Client: The target is Gamma-butyrobetaine hydroxylase-like N-terminal domain-containing protein, from bacteria.

Target, whose residues take no prefix: MDHFPTKISANRTNRILTIEWDDGHVSQYPFGLLRAACPCASCRGGHEYMRSEPDEEVFEVNLPESPATRMKKLEAVGSYAITIEWEDGHHFGIFNWHYLRKLCPCEICRPSK

Starting antibody Fv, numbered sequentially along its heavy (H:) and light (L:) chains: VH: QITLKESGPTLVKPTQTLTLTCTVSGFSLTKVDVHWIRQPPGKALEWLGVIRHNGKKGYNAAFMSRLTITKDNSKNQVVLTMNNMDPVDTATYYCARNQEYFSRIAYWGQGTLVTVSS VL: DIQMTQSPSSLSASVGDRVTITCKASQDVGEQLAWYQQKPGKAPKLLIYDTLQRFTGVPDRFSGSGYGTDFTFTISSLQPEDIATYFCQQYNKVPYTFGQGTKLEIK

Modelled complex:
Amino acid sequence: MDHFPTKISANRTNRILTIEWDDGHVSQYPFGLLRAACPCASCRGGHEYMRSEPDEEVFEVNLPESPATRMKKLEAVGSYAITIEWEDGHHFGIFNWHYLRKLCPCEICRPSK
Amino acid sequence: QITLKESGPTLVKPTQTLTLTCTVSGFSLTKVDVHWIRQPPGKALEWLGVIRHNGKKGYNAAFMSRLTITKDNSKNQVVLTMNNMDPVDTATYYCARNQEYFSRIAYWGQGTLVTVSS
Amino acid sequence: DIQMTQSPSSLSASVGDRVTITCKASQDVGEQLAWYQQKPGKAPKLLIYDTLQRFTGVPDRFSGSGYGTDFTFTISSLQPEDIATYFCQQYNKVPYTFGQGTKLEIK
């Protein structure tokens, strides 16, 4: 079942993007995770390697605080996605709602092993 | 075109109840939050409260005892009710909405001046 | 409640001048700080949101900066149509609160 956001916010001090979903779920994404999981063609090695779901390896990446993980701008793209511009100038990733829901790192969405 | 328009009485006597209606067009009340904000003449804006996309409400504690916000999604209407009006409540009353998905308030009605006096 | 202290309360400048207005929050509001323009008898217009992002249709001469408790709004080259009162607003915690305003006049 597809889920749609009802509210999106970013906190630069805590470095967390928060999405409230239409089913009542709340996702919190560290900026390091968002940058590691950028779905754009250049980050994934070209258009033929783009995927609809994040690689499992992105959850294991611990990207440090840097211009590449500082959120500069957050905008909606139509009714389907958000785009994030980072302070290092990277801005090509389009994070659609399905991708973001699969990226949720919480214990419910990604149980610990 | 996104529009919000406040309507209701422009003159209210002390102790009476104010009812203002915000009529919206160009969007669905199920997608956004609608806020009520007032501006006393020559003074700062005051946030009164919000009715969220899902019908949940939030009120400024300073007004909570006499304030009610309701909506009817099918009629495109949000209603402010404020009891026991006093001359200090004289202000221009605005309804406003957020930008879809975000908390920032982006679209305002033109406002309606409500004068409270004998 | 989070108090928003804005300065100066009024300002007079010439066309082409750089104008700077400051806003201080009594508590950390992160980046959830907006700037509005209000002309007499009109509703506020959103200019800047999330501290530094220009809203749709807002000219490049308007900018914002800051984080947490200290914020700055700048008009890089003042134009005649910029005569207005300018307000900051935090939307980090309810109740949302507004600065008292800075009345901007052209010499």

Consultant: All structures and outcomes here are predictions from a model, unconfirmed by measurement.

Client: What does the first step, H:Y101W with H:S103T, do?

Consultant: The starting antibody has no reliable placement on the target, so the contacts of these CDR-H3 residues are unknown. The pair is disfavored by the calculation. The variant cannot be placed either, leaving the result unexplained.

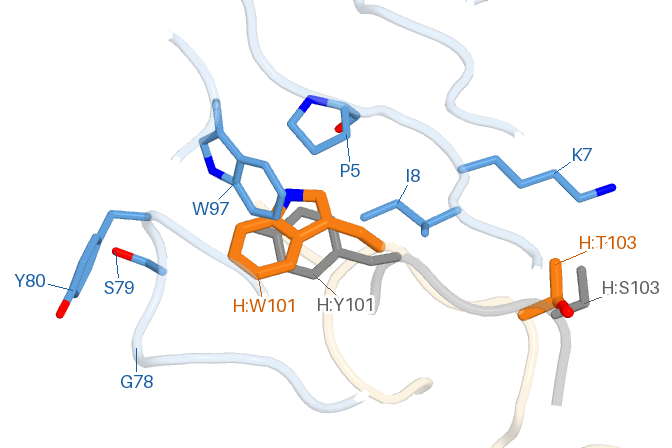
H:Y101W and H:S103T near P5, I8 and W97, with old side chains gray, new ones orange and target residues blue. The close-ups each come from a single predicted structure, whose polar contacts are dashed; the description keeps to bonds found in a majority of the models.

Client: What about H:H53F in CDR-H2 with L:L52D in CDR-L2?

Consultant: Again, the old contacts are unknown. The predicted effect is strongly positive, and this becomes the parent sequence. A defined pose emerges, with H:F53 against T6 and L:D52 in a salt bridge with R12. Aromatic packing and charge pairing may both contribute.

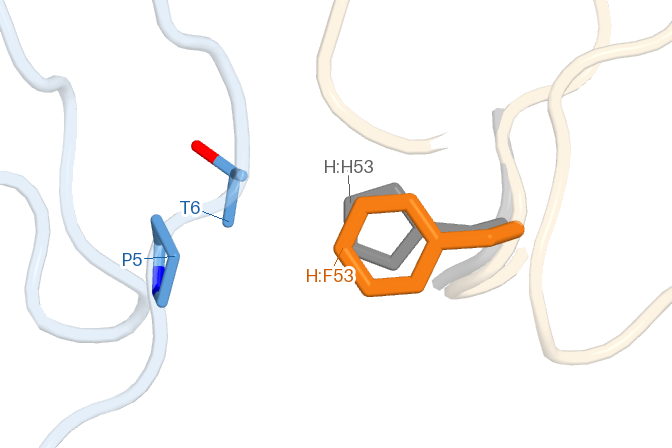
H:H53F beside P5 and T6, with the old binder overlaid on the new pose.

Client: And H:E100Y with L:E31Y?

Consultant: H:E100 grazes S79, while L:E31 in CDR-L1 lies against N11 and R12, bonding to both the backbone and the charged group of R12. The calculation strongly disfavors the pair. The pose becomes uncertain, plausibly because tyrosine cannot replace that salt bridge, though either mutation could be responsible.

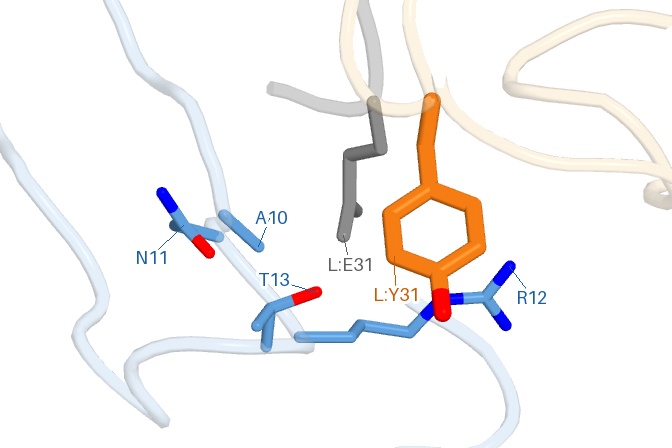
L:E31Y beside A10, N11, R12 and T13.

Client: How do L:D52Q and L:Q53W fare?

Consultant: L:D52 pairs with R12, and L:Q53 brushes R12, K72 and K73. This variant is predicted to bind much more weakly and has no dependable pose. Removing an acid and adding bulk may both suit this basic patch poorly.

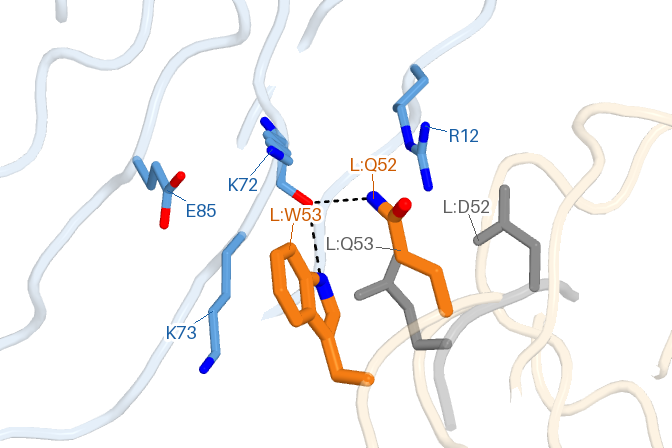
L:D52Q and L:Q53W near R12, K72, K73 and E85.

Client: What about L:Q53D alone?

Consultant: The glutamine only skirts those basic residues, and the predicted effect of replacing it is negative. Aspartate makes just marginal contact with K72 and K73, forming no salt bridge. Elsewhere, H:F102 gains A76, L:Y67 switches its hydrogen bond from N11 to T13, and H:R52 loses its bond to the T6 backbone. That rearrangement may outweigh any charge attraction.

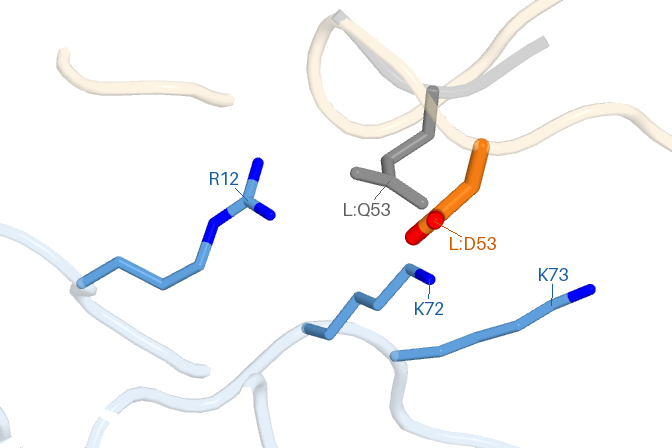
L:Q53D near R12, K72 and K73.

Client: And H:R104E with L:D52L?

Consultant: H:R104 in CDR-H3 has no lasting contact, whereas L:D52 bridges to R12. The calculation disfavors this step. H:E104 stays unengaged, and leucine meets R12 without pairing with its charge. L:Q53 gains contacts with K73 and L74, but H:R52 loses its T6 bond. The missing salt bridge is a plausible cause, though not isolated.

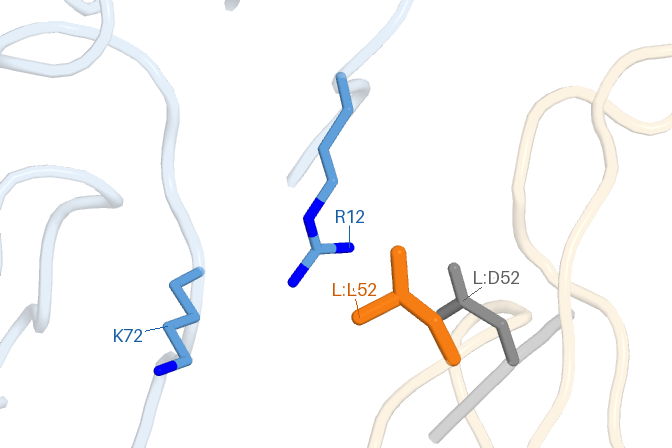
L:D52L near R12 and K72.

Client: What does H:Y101F do?

Consultant: The tyrosine sits among P5, I8, A76, S79 and W97, hydrogen bonding to the backbones of I8 and S79. The mutant is predicted to bind more tightly and becomes the parent sequence. Phenylalanine keeps the packing and the main-chain bond to I8, and adds F4. The hydroxyl's bond goes, but H:E100 now bonds to S79. This largely nonpolar pocket probably prefers a plain ring.

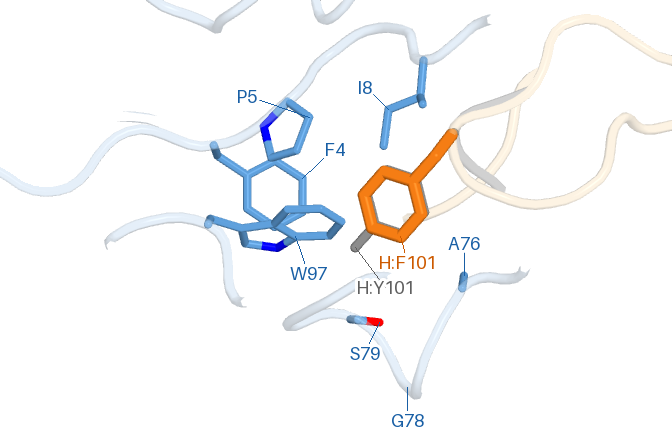
H:Y101F among F4, P5, I8, A76, S79 and W97.

Client: How about L:Q53N?

Consultant: Glutamine still has only glancing contact with R12, K72 and K73. The predicted effect is about neutral, so the parent sequence stays. Asparagine rests against K73 and H:F102 reaches E75, apparently without net benefit.

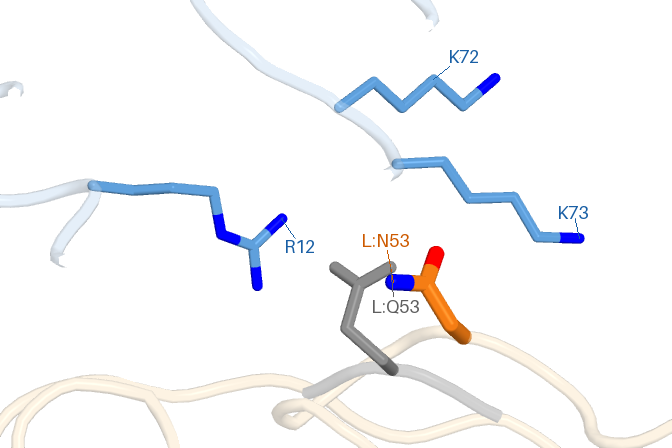
L:Q53N near R12, K72 and K73.

Client: And H:E100D with H:F101P?

Consultant: H:E100 bonds to S79, while H:F101 fills the pocket and bonds to the I8 backbone. The predicted effect is strongly negative, and no clear pose remains. Proline lacks both the aromatic ring and a backbone NH, and aspartate has a shorter reach, so both could hurt.

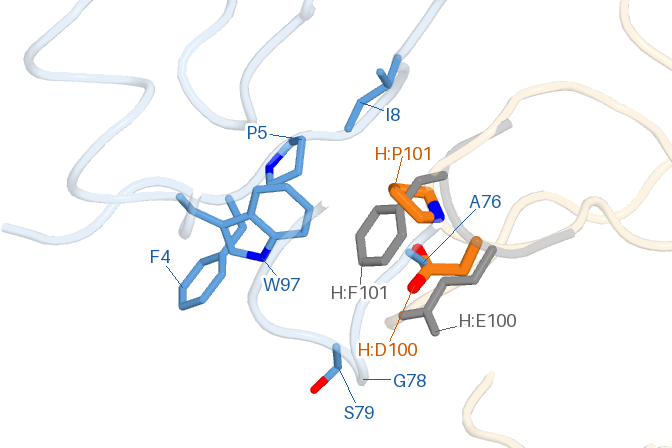
H:E100D and H:F101P near P5, I8, S79 and W97.

Client: What happens with H:F53H and H:F101Y?

Consultant: These phenylalanines contact T6 and the pocket, respectively. Restoring the original residues is disfavored by the calculation. Both rings keep their sites, but the F4 contact goes, as do hydrogen bonds from H:K31 and H:E100 to S79 and from H:R52 to T6. New links from H:R52 to E20 and L:Y67 to T13 seemingly fail to compensate. This variant differs from the start only by L:L52D, so that mutation suffices for a defined pose.

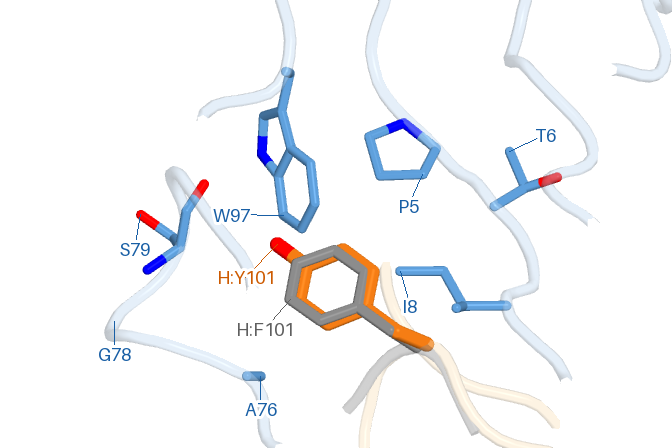
H:F101Y near P5, I8, A76, S79 and W97.

Client: What about H:G58A with H:E100M?

Consultant: H:G58 in CDR-H2 makes no persistent contact, and H:E100 bonds to S79. The calculation strongly disfavors the combination. Neither new residue engages the target, and H:K31 also loses S79. Stripping that serine of polar partners may explain it, although replacing glycine could also strain the antibody.

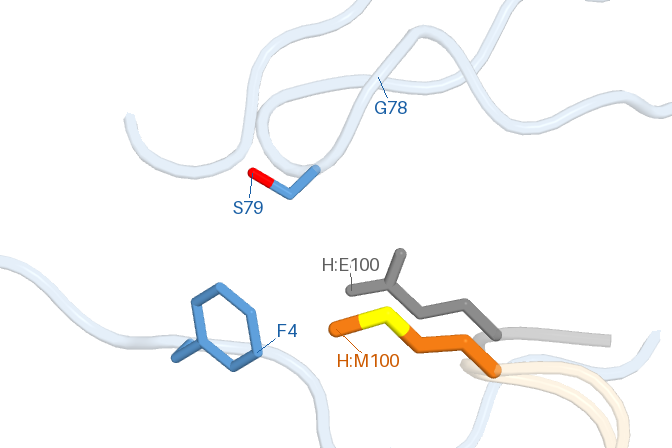
H:E100M near F4, G78 and S79.

Client: And L:G30E?

Consultant: This CDR-L1 glycine has no stable partner on the target. The mutation is favored by the calculation and joins the parent sequence. Glutamate hydrogen bonds to N11, though H:F101 loses F4. The gain probably comes from reaching an amide that glycine cannot.

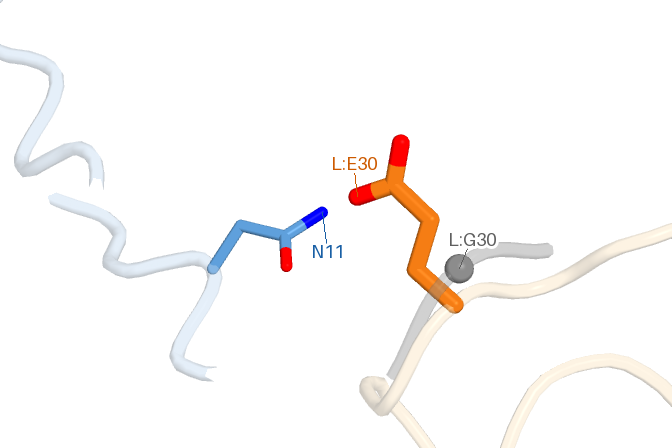
L:G30E beside N11.

Client: How do L:Q32K and L:F55H fare?

Consultant: L:Q32 in CDR-L1 skims S9, and L:F55 in CDR-L2 has no consistent contact. The variant is predicted to bind more weakly. Lysine bonds to S9 and the A10 backbone, while histidine stays unengaged. However, H:K31 and H:E100 lose their S79 bonds and H:R52 its T6 bond, suggesting a local gain at the heavy chain's expense.

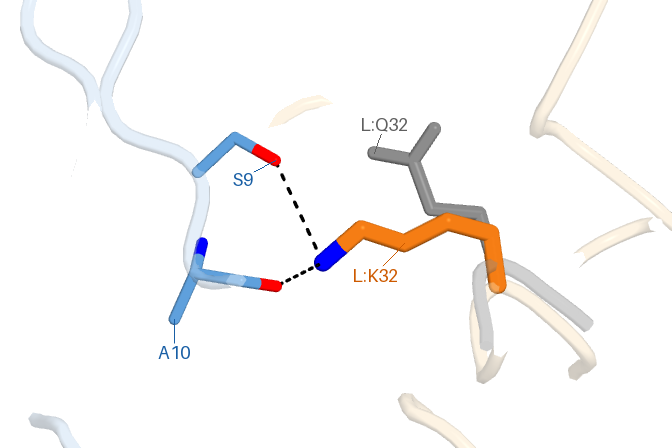
L:Q32K beside S9 and A10.

Client: What does H:K31E do?

Consultant: This CDR-H1 lysine hydrogen bonds to S79. The predicted effect is negative. Glutamate holds no contact, so the lost bond or the reversed charge is the likely cost.

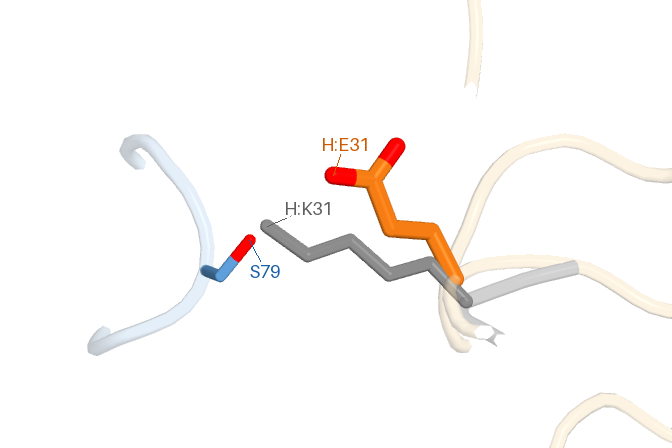
H:K31E near S79.

Client: And H:K31E together with L:T51A?

Consultant: The parent sequence still has H:K31 bonded to S79, while L:T51 in CDR-L2 has no regular contact. The predicted effect is strongly negative, and the pose is no longer reliable. Since H:K31E alone costs less, L:T51A appears to add harm, perhaps by unsettling the loop that faces R12.

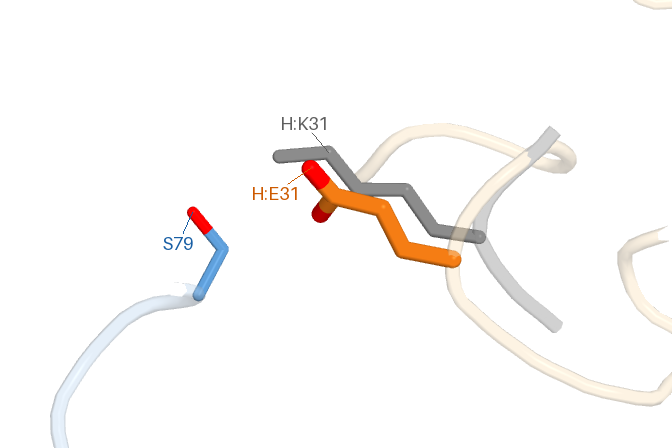
H:K31E in the double mutant, near S79.

Client: Which design comes out best overall?

Consultant: The one carrying H:H53F, H:Y101F, L:G30E and L:L52D. It has a confidently modelled interface and is predicted to bind far more tightly than the start.

Its sequence is: VH: QITLKESGPTLVKPTQTLTLTCTVSGFSLTKVDVHWIRQPPGKALEWLGVIRFNGKKGYNAAFMSRLTITKDNSKNQVVLTMNNMDPVDTATYYCARNQEFFSRIAYWGQGTLVTVSS VL: DIQMTQSPSSLSASVGDRVTITCKASQDVEEQLAWYQQKPGKAPKLLIYDTDQRFTGVPDRFSGSGYGTDFTFTISSLQPEDIATYFCQQYNKVPYTFGQGTKLEIK

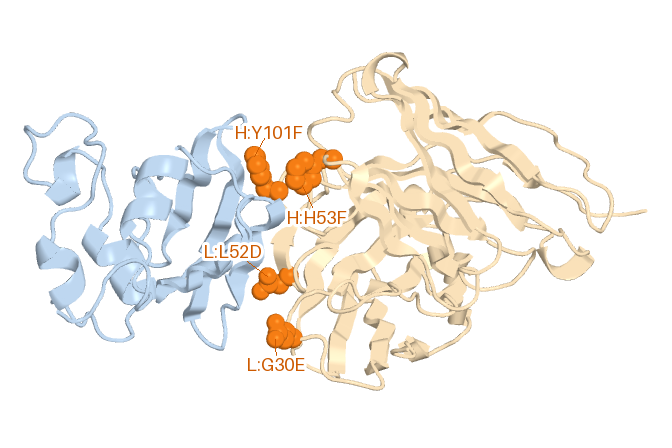
The final complex, with the target pale blue, the binder pale orange and side chains that differ from the start as orange spheres.

Client: So what does this target want from a binder?

Consultant: The predictions favor acids at L:31 and L:52 around R12, which also bonds with L:D50, and hydrogen-bonding partners for N11 in L:E30 and framework residue L:Y67. They favor phenylalanine at H:101 against P5, I8 and W97, with its backbone bonded to I8. In that pose H:F102 covers I8 and L74, H:R52 and H:F53 hold T6, and the long polar side chains of H:K31 and H:E100 reach S79.

The calculation disfavors variants that remove the R12 salt bridges, strip S79 of partners or include proline at H:101. It also gives no reward for an acid at L:53 despite the nearby lysines, or for new hydrogen bonds at L:32 when heavy-chain bonds are lost alongside them.